A tryptophan lies exposed on a strand of the maltogenic amylase-like C-terminal domain-containing protein from Thermobifida cellulosilytica, among aromatic and aliphatic side chains with charged residues at their margins. This surface is the target of an 81-residue helical minibinder. None of the designs has been made or assayed, so every structure and binding effect here is a prediction.

Target sequence: MIGVRREHPAFGVGDYTELDSSNPSVLAFARRHATPEGEDVVVCVNNLSRFPQPVEVRLPAREGDVPVELTGGVAFPAVGEQALYRLTLPGYGFYWFAIRSSEVTP

Starting binder sequence: GFSAELRRAMALASYGIPYASEDIKEMMREELISMTGDPEEGERLFREVLEEAKEIDEDLTDEEIAEAARVFREFIRSLSQ

Folding the sequences together gives this model.
Amino acid sequence: MIGVRREHPAFGVGDYTELDSSNPSVLAFARRHATPEGEDVVVCVNNLSRFPQPVEVRLPAREGDVPVELTGGVAFPAVGEQALYRLTLPGYGFYWFAIRSSEVTP
Amino acid sequence: GFSAELRRAMALASYGIPYASEDIKEMMREELISMTGDPEEGERLFREVLEEAKEIDEDLTDEEIAEAARVFREFIRSLSQ
Repeated sequence: MIGVRREHPAFGVGDYTELDSSNPSVLAFARRHATPEGEDVVVCVNNLSRFPQPVEVRLPAREGDVPVELTGGVAFPAVGEQALYRLTLPGYGFYWFAIRSSEVTP
Repeated sequence: GFSAELRRAMALASYGIPYASEDIKEMMREELISMTGDPEEGERLFREVLEEAKEIDEDLTDEEIAEAARVFREFIRSLSQ
């Protein structure tokens, strides 16, 4: 159970980055940590509304990077062009993703 | 400590977490410890935020939710400097 935290160093030490959210009810931010192999990122997306909410977030990631959802360890669709990522969250729902990139995202 | 406005914003962002698995709660605890820079203060904040999240029973207006998100975003910006 502890292995997820040990594999994602940004989660405890990474720099904070505010992320733009297309939906004012959805809070998005990230922590970013440079590594010898590139960059580790943890993204937190939280729906503060009791109603289901769609959102588009520009992720600090490269095209082809695969976000892994931390609660279930589930790989999500790879990040596309421009790093725009669409999600629908249930009321009060959240997604916490880990993203490993082979290079530091500009 | 953190302002009451910030704690409420954190509670809204954490509303589902009291009902989540222990792994998710532990991740939240670790994150709050990191945000405070002090394990004891972070642990206290964690307990307070979770208890407030369990007690949220009001329908908030869109304006109130947006303000809570704004307060939290400003806090995140303060950490990124």

Each step mutates the best design so far and is compared with it. Mutated positions always belong to the binder.

Step 1 changes Y to K at position 15, in helix 1, and predicted binding is greatly improved. The tyrosine rests against target Y92, and so does the lysine, while binder A66 gains a contact with target P24. A flexible chain may fit beside Y92 more easily than a second ring, although the contacts do little to explain so large an effect. K15 is carried forward.

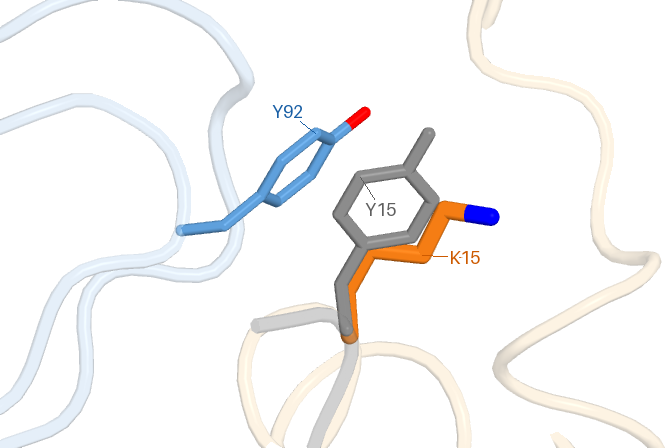
Y to K at position 15 beside target Y92, with the old side chain in gray, the new one in orange and the target in blue. Only one of the repeated predictions is pictured each time, with dashes for its possible hydrogen bonds; the text goes by what most predictions agree on, which may be fewer bonds.

Step 2 combines A to S at position 9 with E to D at position 31, and the pair is computed to be unfavorable. Position 9 loses only a glancing touch on target L48. In helix 2, aspartate keeps the salt bridge to target R31 but gives up the hydrogen bond and packing with target Y16, probably for lack of reach. Nearby hydrophobic contacts also disappear, and neither mutation is kept.

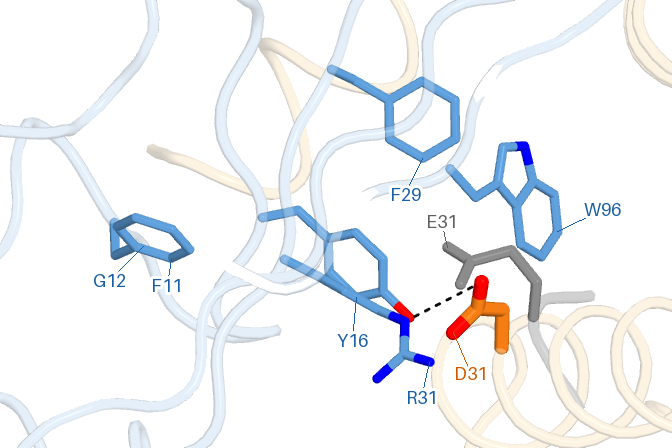
E to D at position 31, with target Y16, F29, R31 and their neighbors.

With I to L at position 65 and A to E at position 66, step 3 sharply reduces predicted binding. Leucine in helix 4 still meets target L48 and S49 but no longer S25, while glutamate lies against target P24 as alanine does. Either the altered branching or the added negative charge could be responsible, and both are dropped.

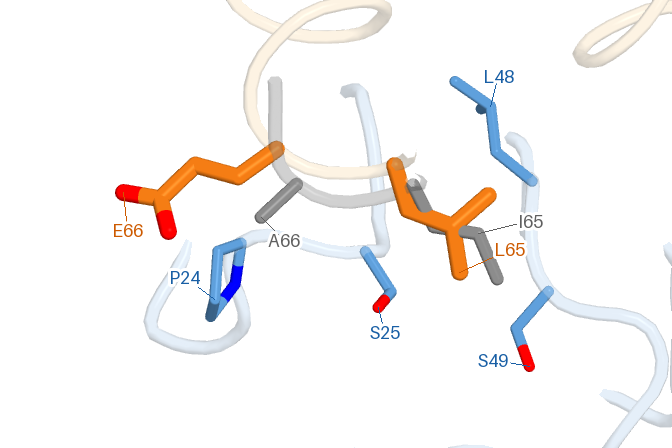
I to L at position 65 and A to E at position 66, with target P24, S25, L48 and S49.

Step 4 tries A to R at position 66 alone, and predicted binding is essentially unchanged. Arginine keeps the contact with target P24, so there appears to be room for a long side chain, and bulk here is an unlikely explanation for step 3. Alanine stays.

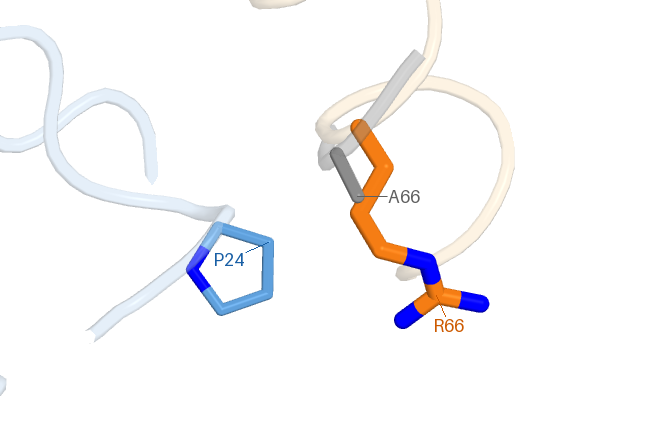
A to R at position 66, next to target P24.

In step 5, E to I at position 26 and E to F at position 58 together reduce predicted binding. Position 26 has no lasting contact with the target in either form. Binder E58, in a loop, has a backbone hydrogen bond with target R50 and leans on target Y92, and phenylalanine does neither. That loss is the likelier cause, though the mutations are not tested separately. Both are discarded.

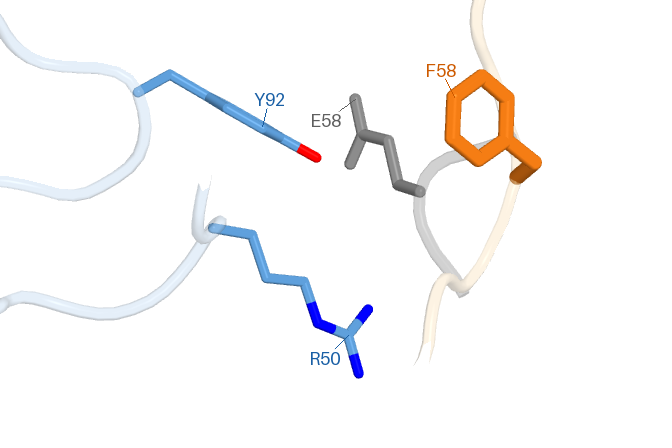
E to F at position 58, with target R50 and Y92.

Step 6, S to A at position 80, is computed to be about neutral. The serine hydrogen-bonds to the backbone of target Y16, whereas alanine only grazes target G14 and Y16. This bond near the binder's end seems to be worth little, perhaps because water can replace it. Serine is retained.

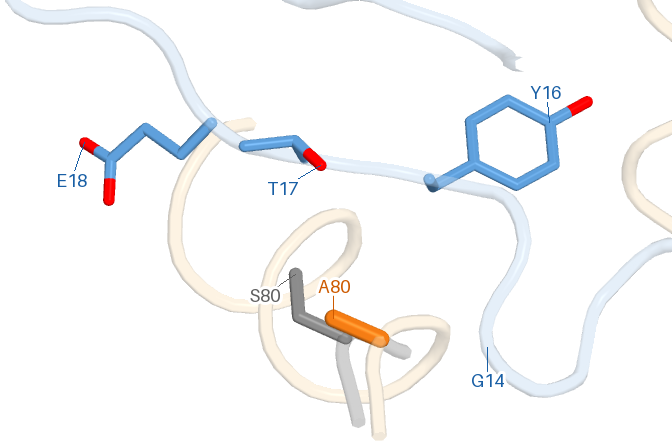
S to A at position 80, with target G14, Y16, T17 and E18.

Step 7 makes A to E at position 68 and F to I at position 72, leaving predicted binding about the same. Both residues at 68 merely brush target L48, and isoleucine takes over the phenylalanine's contact with target L27. An aromatic ring therefore seems unnecessary at 72, but the pair is not adopted.

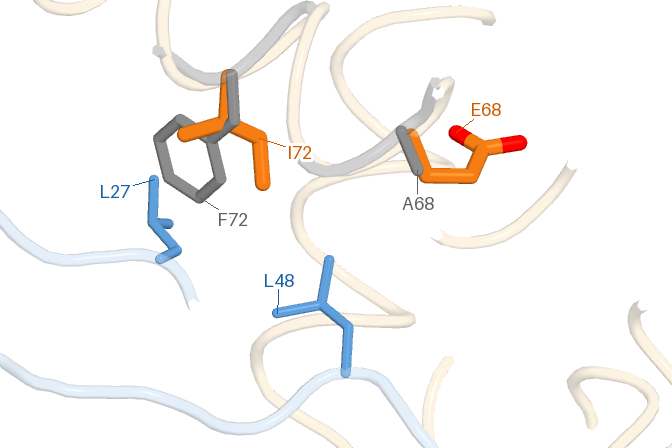
F to I at position 72 and A to E at position 68, with target L27 and L48.

Step 8 pairs E to M at position 31 with E to D at position 58, and predicted binding is improved. Methionine trades the glutamate's polar bonds to target Y16 and R31 for packing against target F11, F29 and W96, aromatic surroundings that plausibly suit a flexible nonpolar chain better than a carboxylate. Aspartate at 58 preserves the contacts with target R50 and Y92. Elsewhere, binder A13 gains a backbone hydrogen bond with target N46 and binder A20 meets target F94, while binder D59 loses its salt bridge to target R50. Both mutations enter the best design so far.

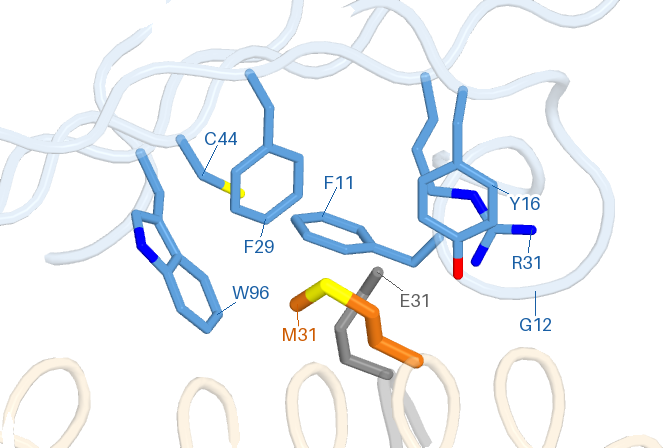
E to M at position 31, among target residues including F11, Y16, F29, R31 and W96.

Step 9 introduces G to L at position 16 and R to G at position 77, which is computed to be strongly unfavorable. Beforehand, binder G16 sits just within reach of target Y92 and F94, and binder R77 forms a salt bridge with target E18. The variant cannot be placed reliably on the target and is set aside. Leucine may crowd a tight spot, while glycine removes a charge pair and could loosen helix 4.

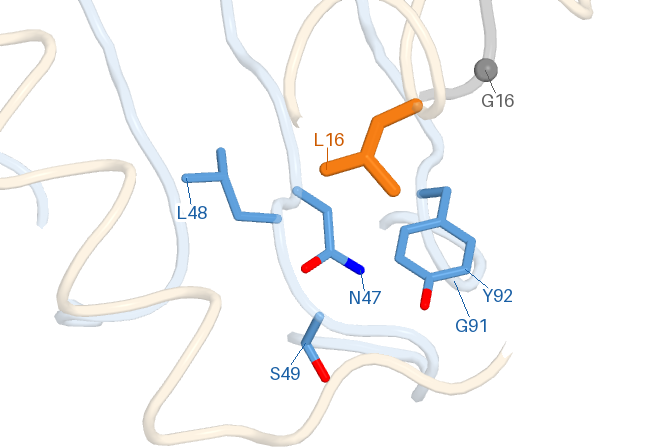
G to L at position 16, laid onto the earlier design's pose, with target N47, L48, S49, G91 and Y92.

In step 10, I to K at position 76 and L to F at position 79 greatly reduce predicted binding. The isoleucine nestles among target Y16, E18 and F29, and the leucine also touches Y16. No dependable binding arrangement emerges for the variant, which is dropped. Burying a charge at 76 could be costly, as could fitting a ring at 79.

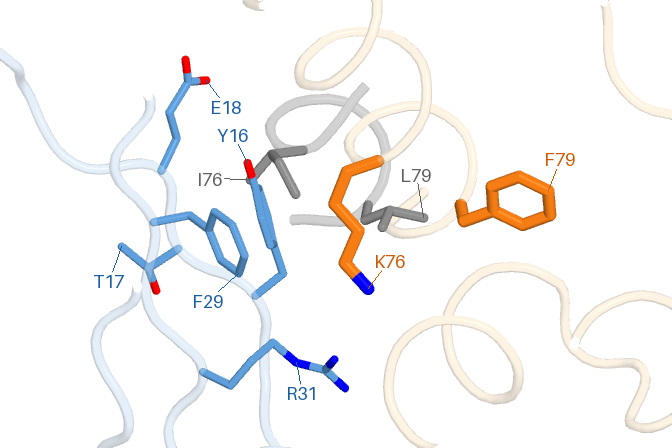
I to K at position 76 and L to F at position 79, with target Y16, T17, E18, F29 and R31.

Step 11 changes K to P at position 15, and predicted binding is much reduced. Proline still touches target Y92, but binder L12 loses target L48, binder A13 loses its bond with target N46, and binder D58 parts from Y92. Proline cannot donate a backbone hydrogen bond, so it probably distorts this part of helix 1 and shifts its neighbors. Lysine remains.

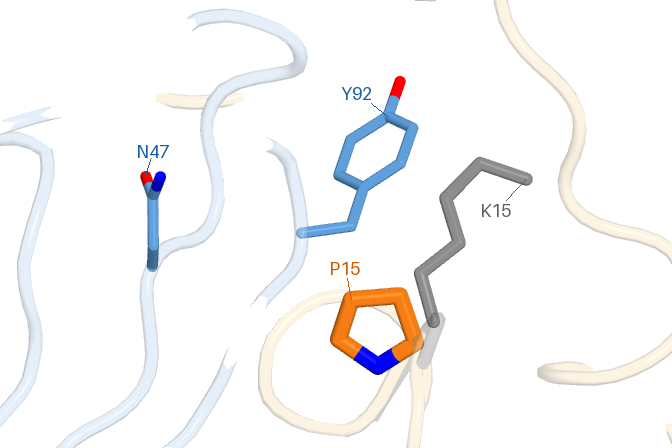
K to P at position 15, with target N47 and Y92.

After D to R at position 23 in step 12, predicted binding is much as before. The aspartate has no persistent partner on the target, and arginine only skims target H8 and L70. Charge seems to matter little at this edge of the interface, and the mutation is not kept.

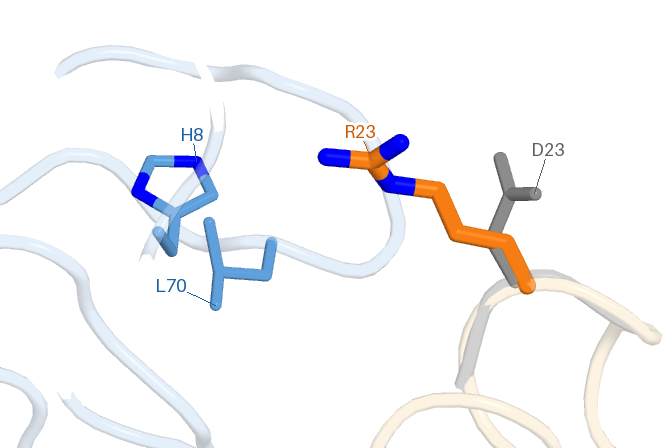
D to R at position 23, with target H8 and L70.

Step 13 brings in A to K at position 13 and A to W at position 20, and the result is computed to be highly unfavorable. Binder A13 lies against target L48 with its backbone bonded to target N46, and binder A20 rests on target F94. The variant's placement is too uncertain to assign contacts. Larger side chains at either close approach may hold the surfaces apart, and both alanines stay.

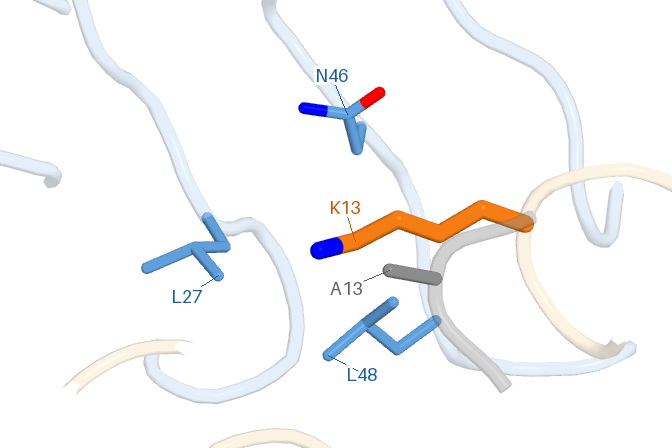
A to K at position 13, with target L27, N46 and L48.

Step 14, I to W at position 76, reduces predicted binding. Tryptophan keeps target Y16 and reaches target R31 but gives up target E18 and F29, and binder M31 comes away from target F11 and W96. The large ring appears to disturb the surrounding packing, suggesting that size matters here as well as hydrophobicity. Isoleucine is retained.

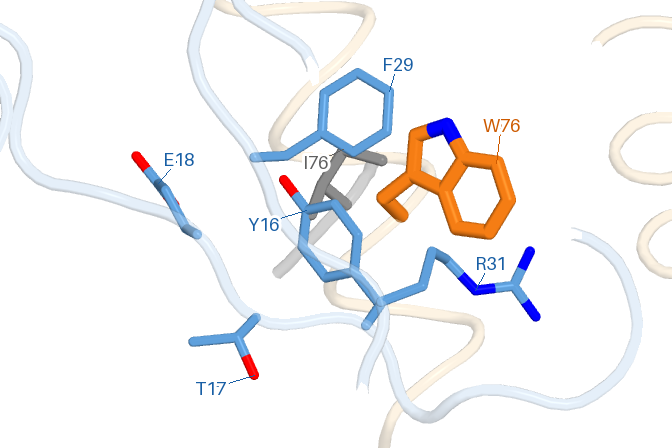
I to W at position 76, with target Y16, T17, E18, F29 and R31.

Step 15 applies D to E at position 58 and S to A at position 80, with predicted binding about unchanged. Glutamate still meets target Y92, though without the backbone hydrogen bond to target R50, and alanine touches target Y16 as serine does. Neither is adopted. Since the mutation at 80 is also neutral in step 6, the two acids at 58 look interchangeable, which points to M31 as the source of the gain in step 8.

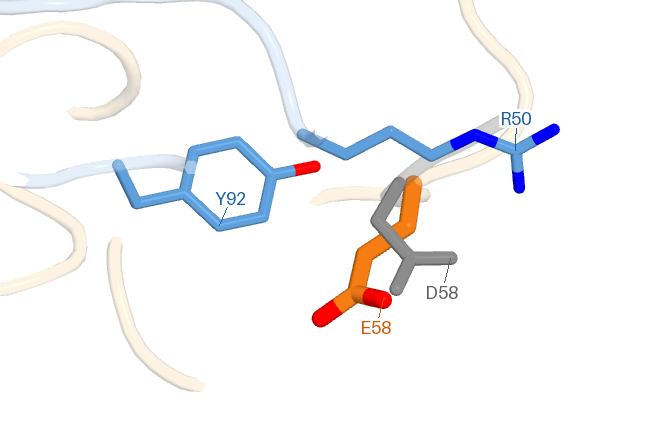
D to E at position 58, with target R50 and Y92.

In step 16, L to E at position 12 and K to H at position 15 are computed to be very unfavorable. The original residues cover target L48 and Y92, respectively, but the variant yields no trustworthy model of the complex. A carboxylate is probably a poor partner for a leucine, and histidine returns a ring to position 15. Their effects cannot be separated, and both are discarded.

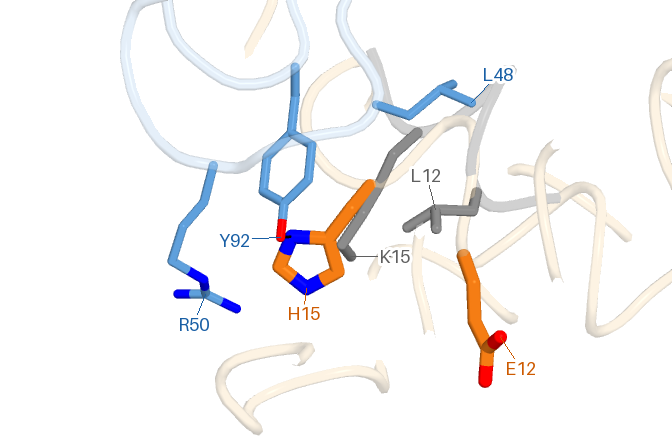
K to H at position 15 and L to E at position 12, with target L48, R50 and Y92.

Step 17 makes A to G at position 20 and M to S at position 35, and predicted binding falls steeply. Alanine contacts target F94 and methionine contacts target Y16, while the way the variant would sit is unresolved. Both mutations remove nonpolar surface from beside aromatic rings, which may account for the loss. Neither goes forward.

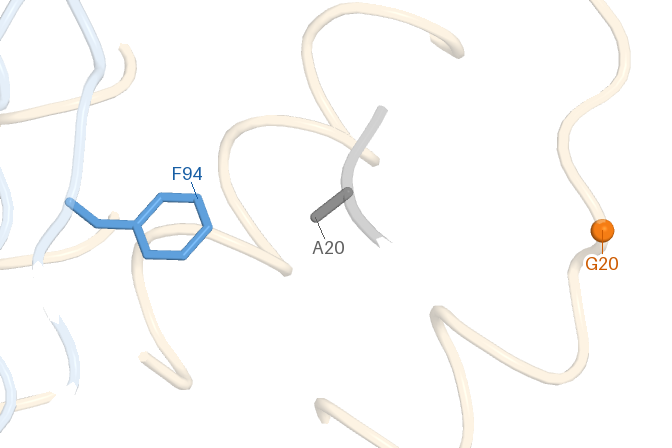
A to G at position 20, laid onto the earlier design's pose, with target F94.

With M to L at position 27 and A to V at position 69, step 18 improves predicted binding. Leucine stays on target W96 and exchanges target R6, F11 and L70 for V42. In helix 4, the alanine hardly reaches the target, whereas valine fits against target S25, V26, L27 and L48. Filling that gap is a plausible source of the gain, though the leucine may contribute too. Both are carried forward.

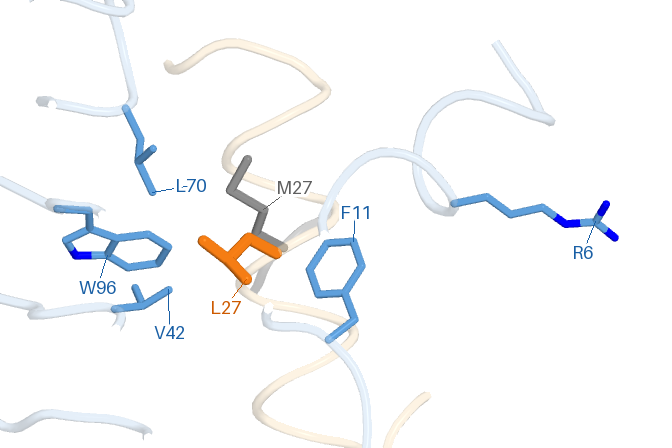
M to L at position 27, with target R6, F11, V42, L70 and W96.

Step 19 changes I to A at position 65 and is computed to make little difference. Alanine holds on to target L48 and S49 but loses S25, and new hydrogen bonds from binder D62 to target S49 and Q53 may compensate. The same S25 contact vanishes in step 3, so its loss alone seems a weak explanation for that result. Isoleucine stays.

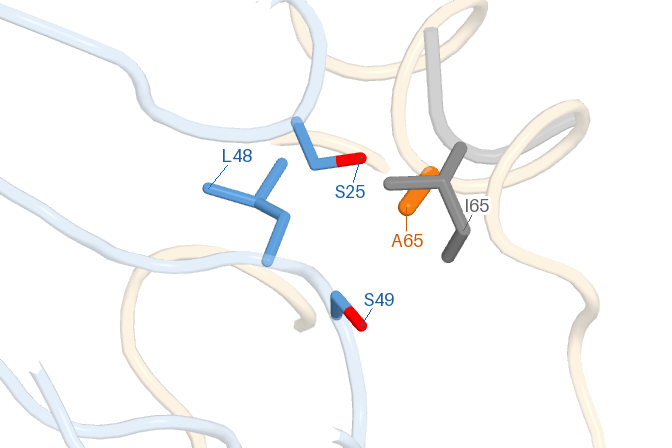
I to A at position 65, with target S25, L48 and S49.

The best design overall comes from step 18, and its predicted binding is greatly improved over the start, with a confidently modelled interface. It carries Y to K at position 15, M to L at position 27, E to M at position 31, E to D at position 58 and A to V at position 69.

Final binder sequence: GFSAELRRAMALASKGIPYASEDIKELMREMLISMTGDPEEGERLFREVLEEAKEIDDDLTDEEIAEAVRVFREFIRSLSQ

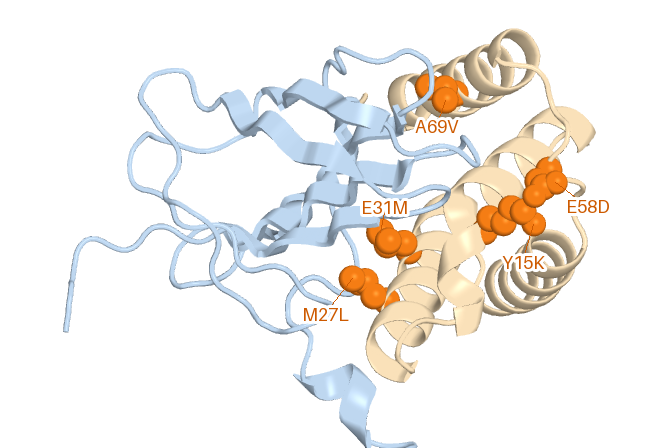
The whole final complex, with the target in pale blue, the binder in pale orange and side chains that differ from the start as orange spheres.

The predictions favor a binder that covers the target's strands with medium-sized nonpolar side chains. Binder I17, I24, L27, M28 and M31 gather around target W96, with methionine apparently preferable to an acid at 31. Binder M35, I76 and L79 surround target Y16, and valine at 69 with phenylalanine at 72 covers target L27, although isoleucine seems to serve at 72 as well. Near target L48, Y92 and F94, the favored binder pattern is leucine at 12, lysine at 15, alanines at 13 and 20, and glycine at 16. At the rim, binder R73 and R77 pair with target E18, and either acid at 58 suits target Y92. Positions 23 and 80 tolerate the changes tried, as do 65 for alanine and 66 for arginine.

The clearest things to avoid, by these predictions, are proline or tyrosine at 15 and tryptophan at 76. Paired mutations add less certain warnings against bulk at 13, 16 and 20, charge at 12 or 76, an aromatic ring at 58, leucine at 65 together with glutamate at 66, and trimming the side chains at 20, 35 or 77.